Side-chain substitutions in a minibinder against lumazine synthase

The binder covers a mixed surface on 6,7-dimethyl-8-ribityllumazine synthase from Bacteroidales, an enzyme of riboflavin biosynthesis. An alanine-rich helical face lies beside a strand bearing a phenylalanine, with charged and polar residues on the neighbouring helices and loops. The binder, a 66-residue miniprotein, lays two helices across this surface. All structures and binding outcomes described here are computational estimates, and none has been measured.

Target sequence: MSTILNTNGTALQVPQLMPQADGRFIIITADWNPKVTYALRDGATDVLEKAGVKPENIVCLSVPGTVELVNAAAVAIDSVKNGMPTAAVIVIGCVIRGDTPHFDYVCQIAAQGTAELNAKGKAPVIFGVLTVDNLQQALDRAGGVLGNKGAEAACAAIYMANFPHLL

Starting binder sequence: QLDPRLRAAALATFQQMKDDMESDYRGYRRRAEEEGTPEALAAYASYERYYNRHKRFFEDGVREYQ

The predicted pose of the binder on its target:
């Protein structure tokens, strides 16, 4: 896998992790709609490796659904393992309107929860949640014809992990 | 009232969701225009329905936190 594509079908530009931004990149994936969310996770993992994140610093964890992403991220942003702090958290989910009568509410909870965590000014939490009407729209953005939103989220995670060291 | 830091972060999140939807919409339009296949045209029409149904939700979110 030598090339990762963006939404317009051109090569996704993967930023390189700065040495001083090294840390754990924690991907928290909702198991709801796993065909979609696991593809997003895999796209994110591919980008992190391409960006120079060591495999031992790529942490993949699962939660049952999209609403659990916020709590898991809240725990993750402060976590340290073997002296290695969290460089960024990527939350991955997929909300398909036909799966829940509370589509807008679930989306709002996830977005507002992510915003609250980021306002704390700790490790960045990257919002990698797809919101679509149907499974095919989700698959198109999970490695299909419109690229991989998980890969794009990982690019943002690298950028934000580097950001404090550019100040 | 809302904490200014939380307000700014919420605005950024809703703006990102809106921008992602618009980027996807442009992606489907580009494919419909370039490929012109029944499948690409149908995908564009389907996403246009999603876009029209949800653009207000994201626009309202952005406006709420401006």
């Amino acid at each position: 896998m030598s090339t990762i594509l963006n939404t317009n079908g051109t090569a996704l530009q993967v930023p390189q992790l700065m040495p001083q931004a090294d840390g754990r990149f924690i991907i928290i994936t909702a198991d709801w709609n796993p065909k979609v969310t696991y593809a997003l996770r895999d796209g994110a993992t591919d980008v992190l490796e391409k960006a120079g994140v060591k495999p031992e610093n790529i942490v993949c964890l699962s939660v049952p659904g999209t609403v659990e992403l916020v709590n898991a991220a809240a725990v993750a942003i402060d976590s340290v393992k073997n002296g290695m702090p969290t460089a960024a958290v990527i939350v991955i989910g997929c909300v398909i309107r036909g799966d829940t009568p509370h589509f807008d509410y679930v989306c709002q909870i996830a977005a507002q929860g992510t915003a609250e965590l980021n306002a704390k000014g700790k490790a960045p939490v990257i919002f990698g949640v797809l919101t679509v009407d149907n499974l095919q729209q989700a698959l198109d953005r999970a490695g299909g014809v419109l690229g991989n939103k998980g890969a794009e989220a990982a690019c943002a995670a690298i950028y934000m992990a580097n950001f404090p060291h550019l100040l | 009232q809302l904490d200014p830091r939380l307000r700014a972060a919420a605005l950024a999140t809703f703006q990102q969701m809106k921008d992602d939807m618009e980027s996807d919409y442009r992606g489907y339009r580009r494919r419909a225009e370039e490929e012109g296949t029944p499948e690409a045209l149908a995908a564009y029409a389907s996403y246009e329905r999603y876009y029209n149904r949800h653009k207000r939700f994201f626009e309202d979110g952005v406006r709420e936190y401006q």

Each candidate is compared with the reference, the best design up to that point, beginning with the starting binder. Substitutions are always in the binder.

Changing phenylalanine 57 to methionine, in the second helix, is predicted to be neutral. Both side chains rest against the target's Asp104, suggesting that a flexible nonpolar chain can stand in for the ring. Added packing between the first helix and the target's Ala111 and Ala119 brings no net advantage, and Phe57 stays.

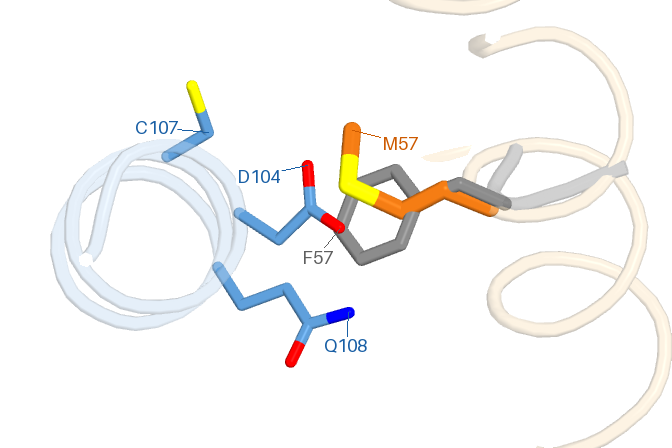
Phenylalanine 57 to methionine near the target's Asp104, Cys107 and Gln108, with the old side chain in gray, the new in orange and target residues in blue. The close-ups each come from a single predicted structure, whose polar contacts are dashed; a bond that most other predictions lack is treated as absent in the text.

The substitution of tyrosine 47 to arginine, also in the second helix, is predicted to be deleterious. Tyr47 lies against the target's Gln137, whereas the candidate cannot be placed reliably on the target. Trading a flat ring for a mobile, charged chain may remove useful packing, and the tyrosine is retained.

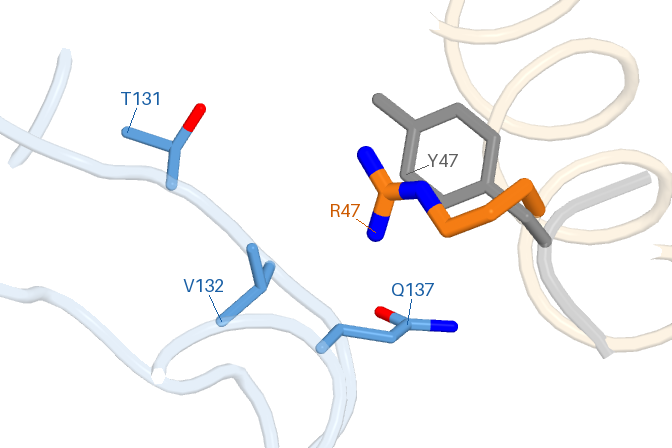
Tyrosine 47 to arginine, overlaid on the reference pose, with the target's Thr131, Val132 and Gln137.

A candidate combining arginine 5 to tyrosine, methionine 17 to valine and aspartate 24 to glutamate is predicted to be deleterious. In the reference, these first-helix residues respectively hydrogen-bond to the backbone of the target's Ala119, pack against its Phe127 and form a salt bridge with its Arg141. The shorter valine might fall short of Phe127, but the new binding mode is uncertain and no substitution can be singled out. All are discarded.

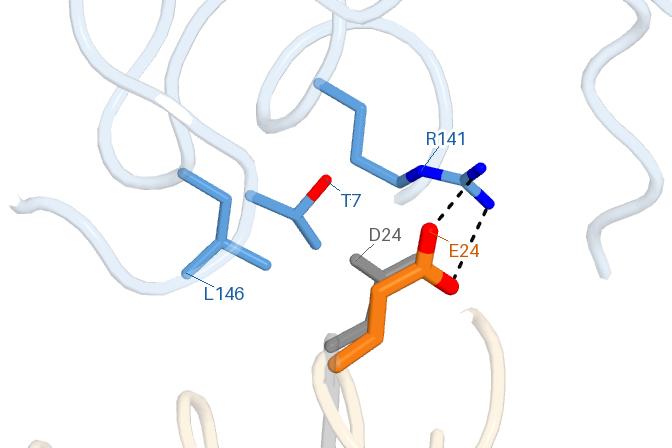
Aspartate 24 to glutamate beside the target's Thr7, Arg141 and Leu146.

Together, arginine 5 to alanine, arginine 31 to proline and histidine 54 to phenylalanine are predicted to be deleterious. The original arginines touch the target's Ala119 and Val145, while His54 hydrogen-bonds to its Arg97 and packs against its Phe103. No dependable complex emerges, and the reference stands. Proline may disturb the first helix, and phenylalanine cannot keep the histidine's hydrogen bond, but these effects cannot be separated.

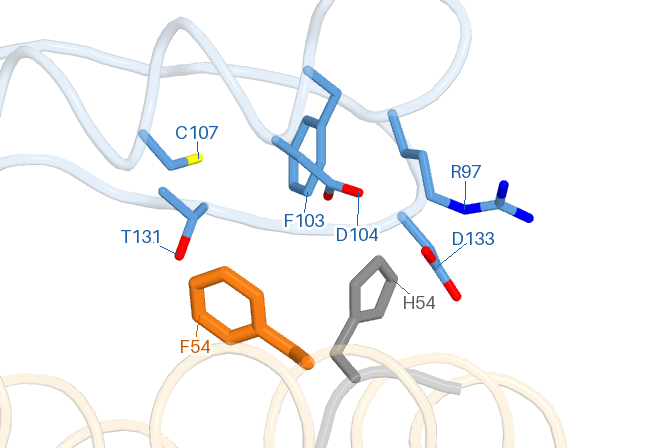
Histidine 54 to phenylalanine among the target's Arg97, Phe103, Asp104, Cys107, Thr131 and Asp133.

Alanine 9 to tyrosine, serine 23 to isoleucine and arginine 53 to histidine form a set that is predicted to be deleterious. Ala9 sits against the target's Ala115, Ser23 grazes its Thr7, and Arg53 pairs with its Asp133 despite the nearby positive charge of its Arg97. Crowding at position 9 or a lost salt bridge could be responsible, though the candidate's placement is too uncertain to tell. The set is dropped.

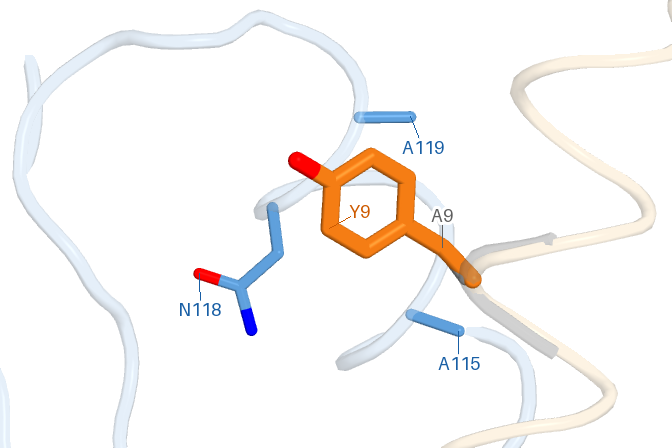
Alanine 9 to tyrosine facing the target's Ala115, Asn118 and Ala119.

Glycine 27 to alanine, in the first helix, is predicted to be neutral. Glycine only brushes the target's Thr7 and Leu146, whereas alanine packs against Leu146, as the binder's Asp24 now does too. These gains may be offset because the binder's Gln16 loses its hydrogen bond to the target's Phe127 backbone and Arg30 leaves the target's Asn8. Gly27 remains.

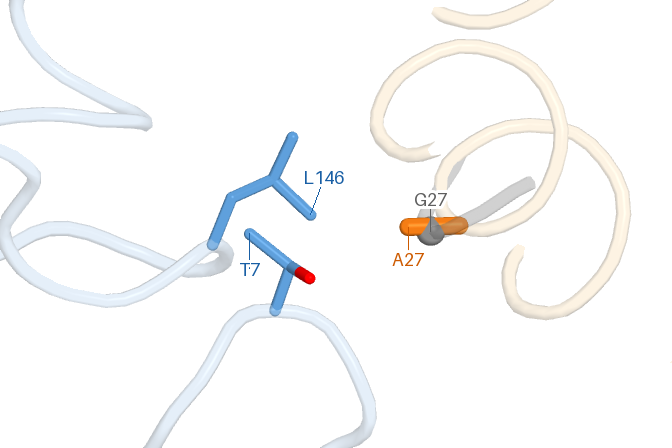
Glycine 27 to alanine next to the target's Thr7 and Leu146.

For leucine 41 to lysine, the predicted effect is neutral. Neither side chain at this second-helix position keeps in contact with the target, which probably explains the tolerance of a new charge. A hydrogen bond appears between the binder's Ser23 and the target's Thr7, but the reference is unchanged.

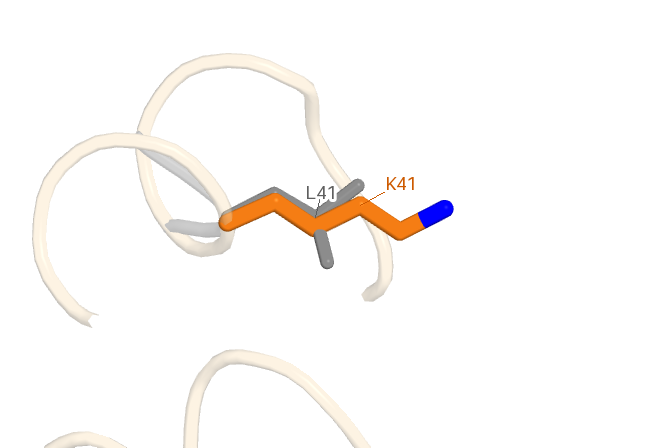
Leucine 41 to lysine, with no target residue near enough to be drawn.

Changing glycine 61 to glutamine, late in the second helix, is predicted to be beneficial. Glycine makes no lasting contact, while glutamine reaches the target's Gln108 and hydrogen-bonds to it. The binder's Phe14 also settles against the target's Ala111. Amides pair well because each can donate and accept hydrogen bonds, and replacing glycine may additionally steady the helix. This candidate becomes the reference.

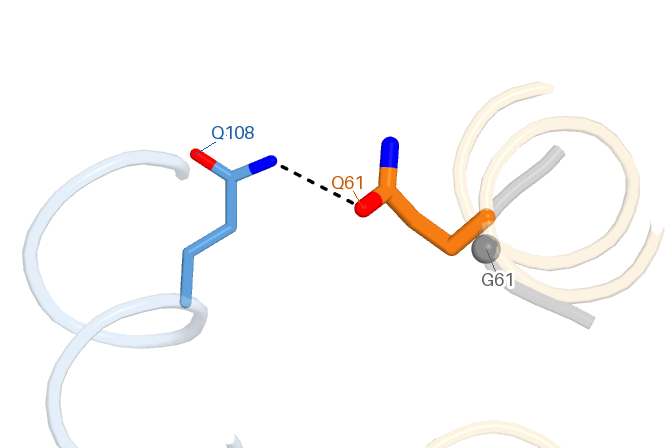
Glycine 61 to glutamine opposite the target's Gln108.

The substitution of glutamine 16 to tryptophan, in the first helix, is predicted to be deleterious. Gln16 only skims the target's Phe127 in the current reference, whereas tryptophan packs against both Phe127 and Lys149. The binder's Asp20 gains a salt bridge to the target's Arg141 but approaches its like-charged Glu152, and Arg30 loses contact with the target's Asn8. These side effects may outweigh the extra packing, and Gln16 is kept.

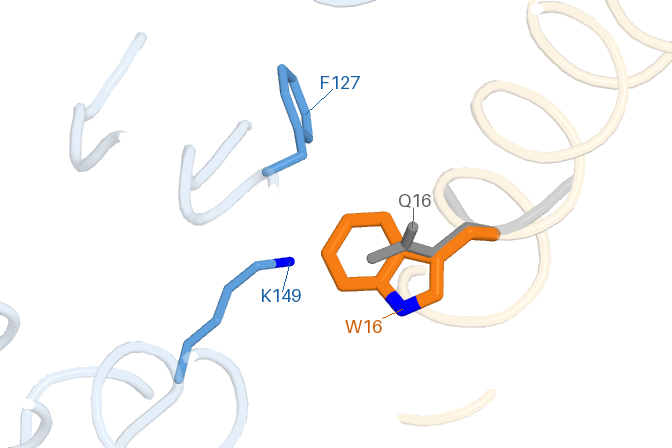
Glutamine 16 to tryptophan beside the target's Phe127 and Lys149.

Combining tyrosine 28 to arginine, serine 46 to isoleucine and arginine 53 to glycine is predicted to be strongly deleterious. Tyr28 hydrogen-bonds to the target's Asp140 and packs against its Leu146, Ser46 hydrogen-bonds to its Gln137, and Arg53 pairs with its Asp133. The candidate has no trustworthy binding mode and is set aside. Disturbing polar contacts on both helices at once is a plausible cause, although the individual costs are unknown.

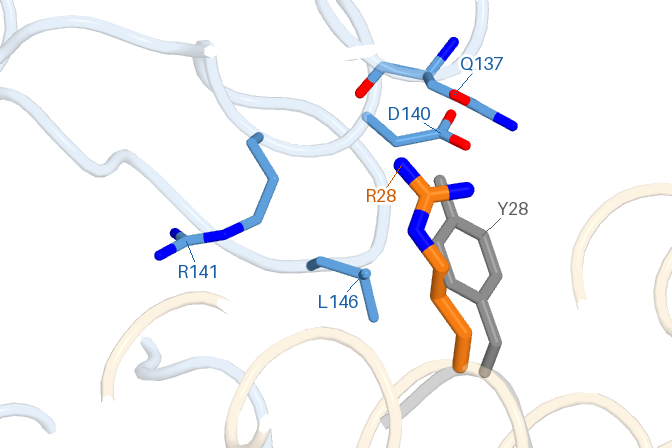
Tyrosine 28 to arginine, overlaid on the reference pose, with the target's Gln137, Asp140, Arg141 and Leu146.

Tyrosine 47 to tryptophan is predicted to be deleterious. The larger ring preserves the packing against the target's Gln137 and extends to its Arg141, so the contacts do not account for the result. Tyr47 stays, having outperformed both a charged and a larger aromatic replacement.

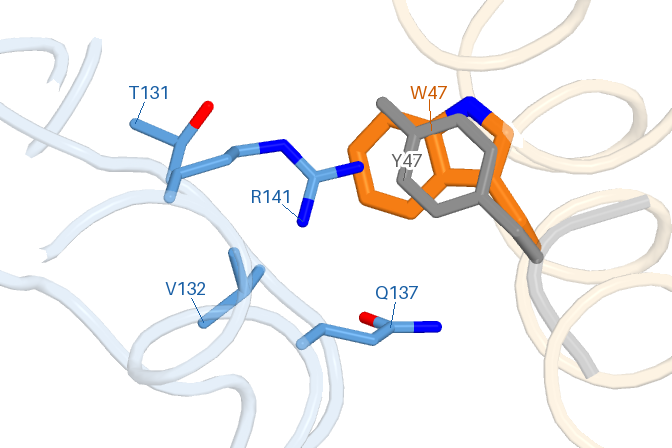
Tyrosine 47 to tryptophan near the target's Thr131, Val132, Gln137 and Arg141.

With arginine 5 to glutamine, the outcome is predicted to be neutral. The hydrogen bond to the backbone of the target's Ala119 disappears, leaving only a glancing contact. This bond near the binder's N-terminus therefore seems to contribute little, although Arg5 remains in the reference.

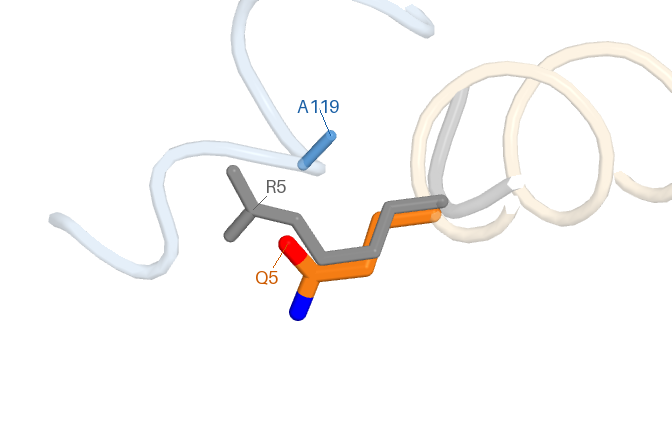
Arginine 5 to glutamine beside the target's Ala119.

A candidate carrying alanine 9 to arginine, methionine 17 to leucine and serine 46 to aspartate is predicted to be strongly deleterious. The original residues meet the target's Ala115, Phe127 and Gln137, respectively, and the new complex cannot be modelled with confidence. A long, charged arginine may fit poorly where alanine sat against the target's helix, but its effect is not isolated. None of the substitutions is adopted here.

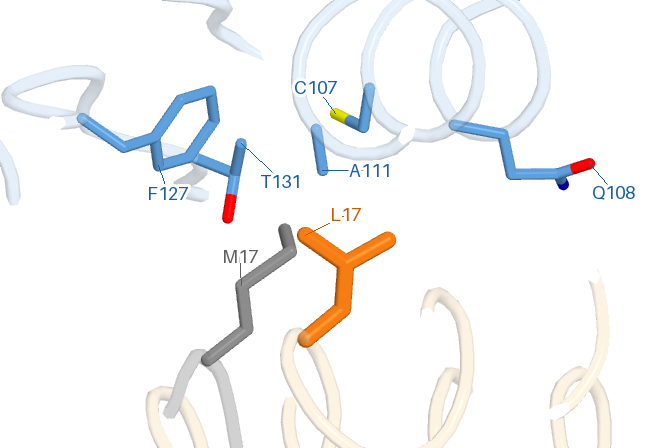
Methionine 17 to leucine among the target's Cys107, Gln108, Ala111, Phe127 and Thr131.

Phenylalanine 57 to leucine is predicted to be beneficial. The ring packs against the target's Asp104 and Gln108 in the reference, while leucine scarcely reaches Asp104. Leucine generally suits helices well, but the reduced contact leaves the gain unexplained. The candidate takes over as the reference.

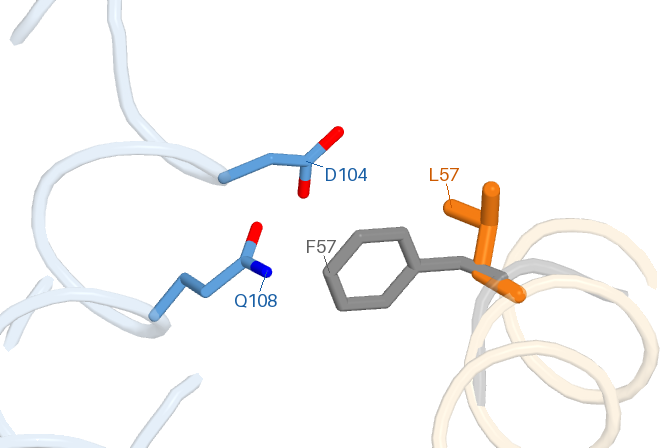
Phenylalanine 57 to leucine near the target's Asp104 and Gln108.

Changing threonine 13 to isoleucine, in the first helix, is predicted to be beneficial. Threonine packs against the target's Ala111, and isoleucine extends this contact to Ala115 and Phe127. Exchanging a hydroxyl for a larger hydrocarbon group probably fills this nonpolar patch more completely. The binder's Arg53 also gains packing against the target's Arg97, and Ile13 is carried forward.

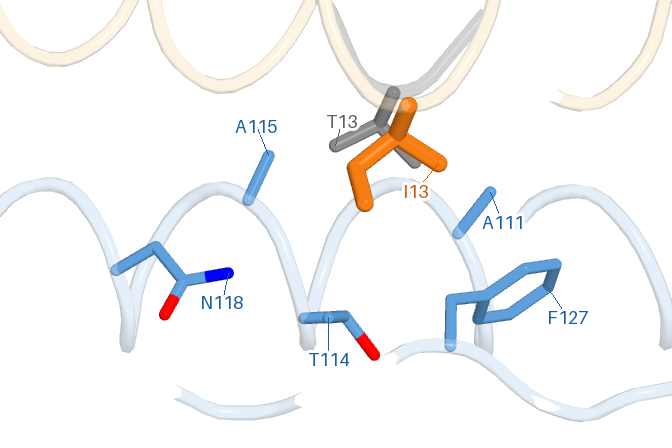
Threonine 13 to isoleucine with the target's Ala111, Thr114, Ala115, Asn118 and Phe127.

Jointly, serine 46 to aspartate, histidine 54 to serine and leucine 57 to phenylalanine are predicted to be beneficial. Asp46 keeps the hydrogen bond to the target's Gln137 and adds one to its Asn134. Ser54 preserves the bond to the target's Arg97 but gives up packing against its Phe103, while the restored Phe57 packs against its Asp104, Cys107 and Gln108. Elsewhere, the binder's Met17 reaches Cys107, while Ala9 and Ser23 lose contact with the target's Ala119 and Thr7. The smaller serine may make room for the ring, though no substitution can be credited alone. Aspartate 46 also appeared in a strongly deleterious combination, showing how little a group's outcome says about each member. All three are adopted.

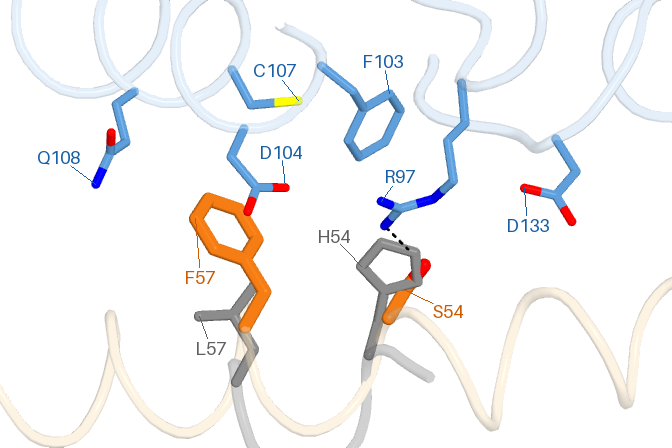
Histidine 54 to serine and leucine 57 to phenylalanine with the target's Arg97, Phe103, Asp104, Cys107, Gln108 and Asp133.

This candidate is the best overall. It differs from the start by Ile13, Asp46, Ser54 and Gln61, has a confidently modelled interface, and is predicted to bind far better.

Final binder sequence: QLDPRLRAAALAIFQQMKDDMESDYRGYRRRAEEEGTPEALAAYADYERYYNRSKRFFEDQVREYQ

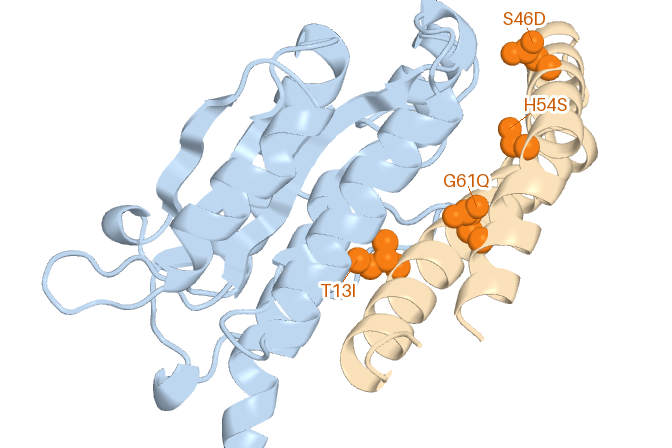
The final complex, with the target in pale blue, the binder in pale orange and side chains that differ from the start as orange spheres.

Against this target, the predictions favor nonpolar packing bordered by well-matched polar groups. The clearest support is for isoleucine at binder position 13, over the target's Ala111, Ala115 and Phe127, and glutamine at position 61, facing its Gln108. Tyrosine is preferred at position 47, against the target's Gln137. Position 57 accepts several nonpolar side chains, with the choice apparently depending on its surroundings, and the hydrogen-bonding Asp46 and Ser54 are supported only in combination with Phe57.

The modelled interface also rests on the binder's Ala9 and Met17 at the nonpolar patch, Tyr28 against the target's Asp140 and Leu146, and Tyr50 along its Thr131 and Val132. The binder's Asp20 and Asp24 complement the target's Arg141 and Lys149, and Arg53 pairs with its Asp133, although none of these binder residues was varied alone. Positions 5, 27 and 41 show some tolerance. The predictions disfavor tryptophan at 16 or 47 despite its added contacts, arginine at 47 and, more tentatively, bulky residues at 9 or the simultaneous removal of several polar contacts.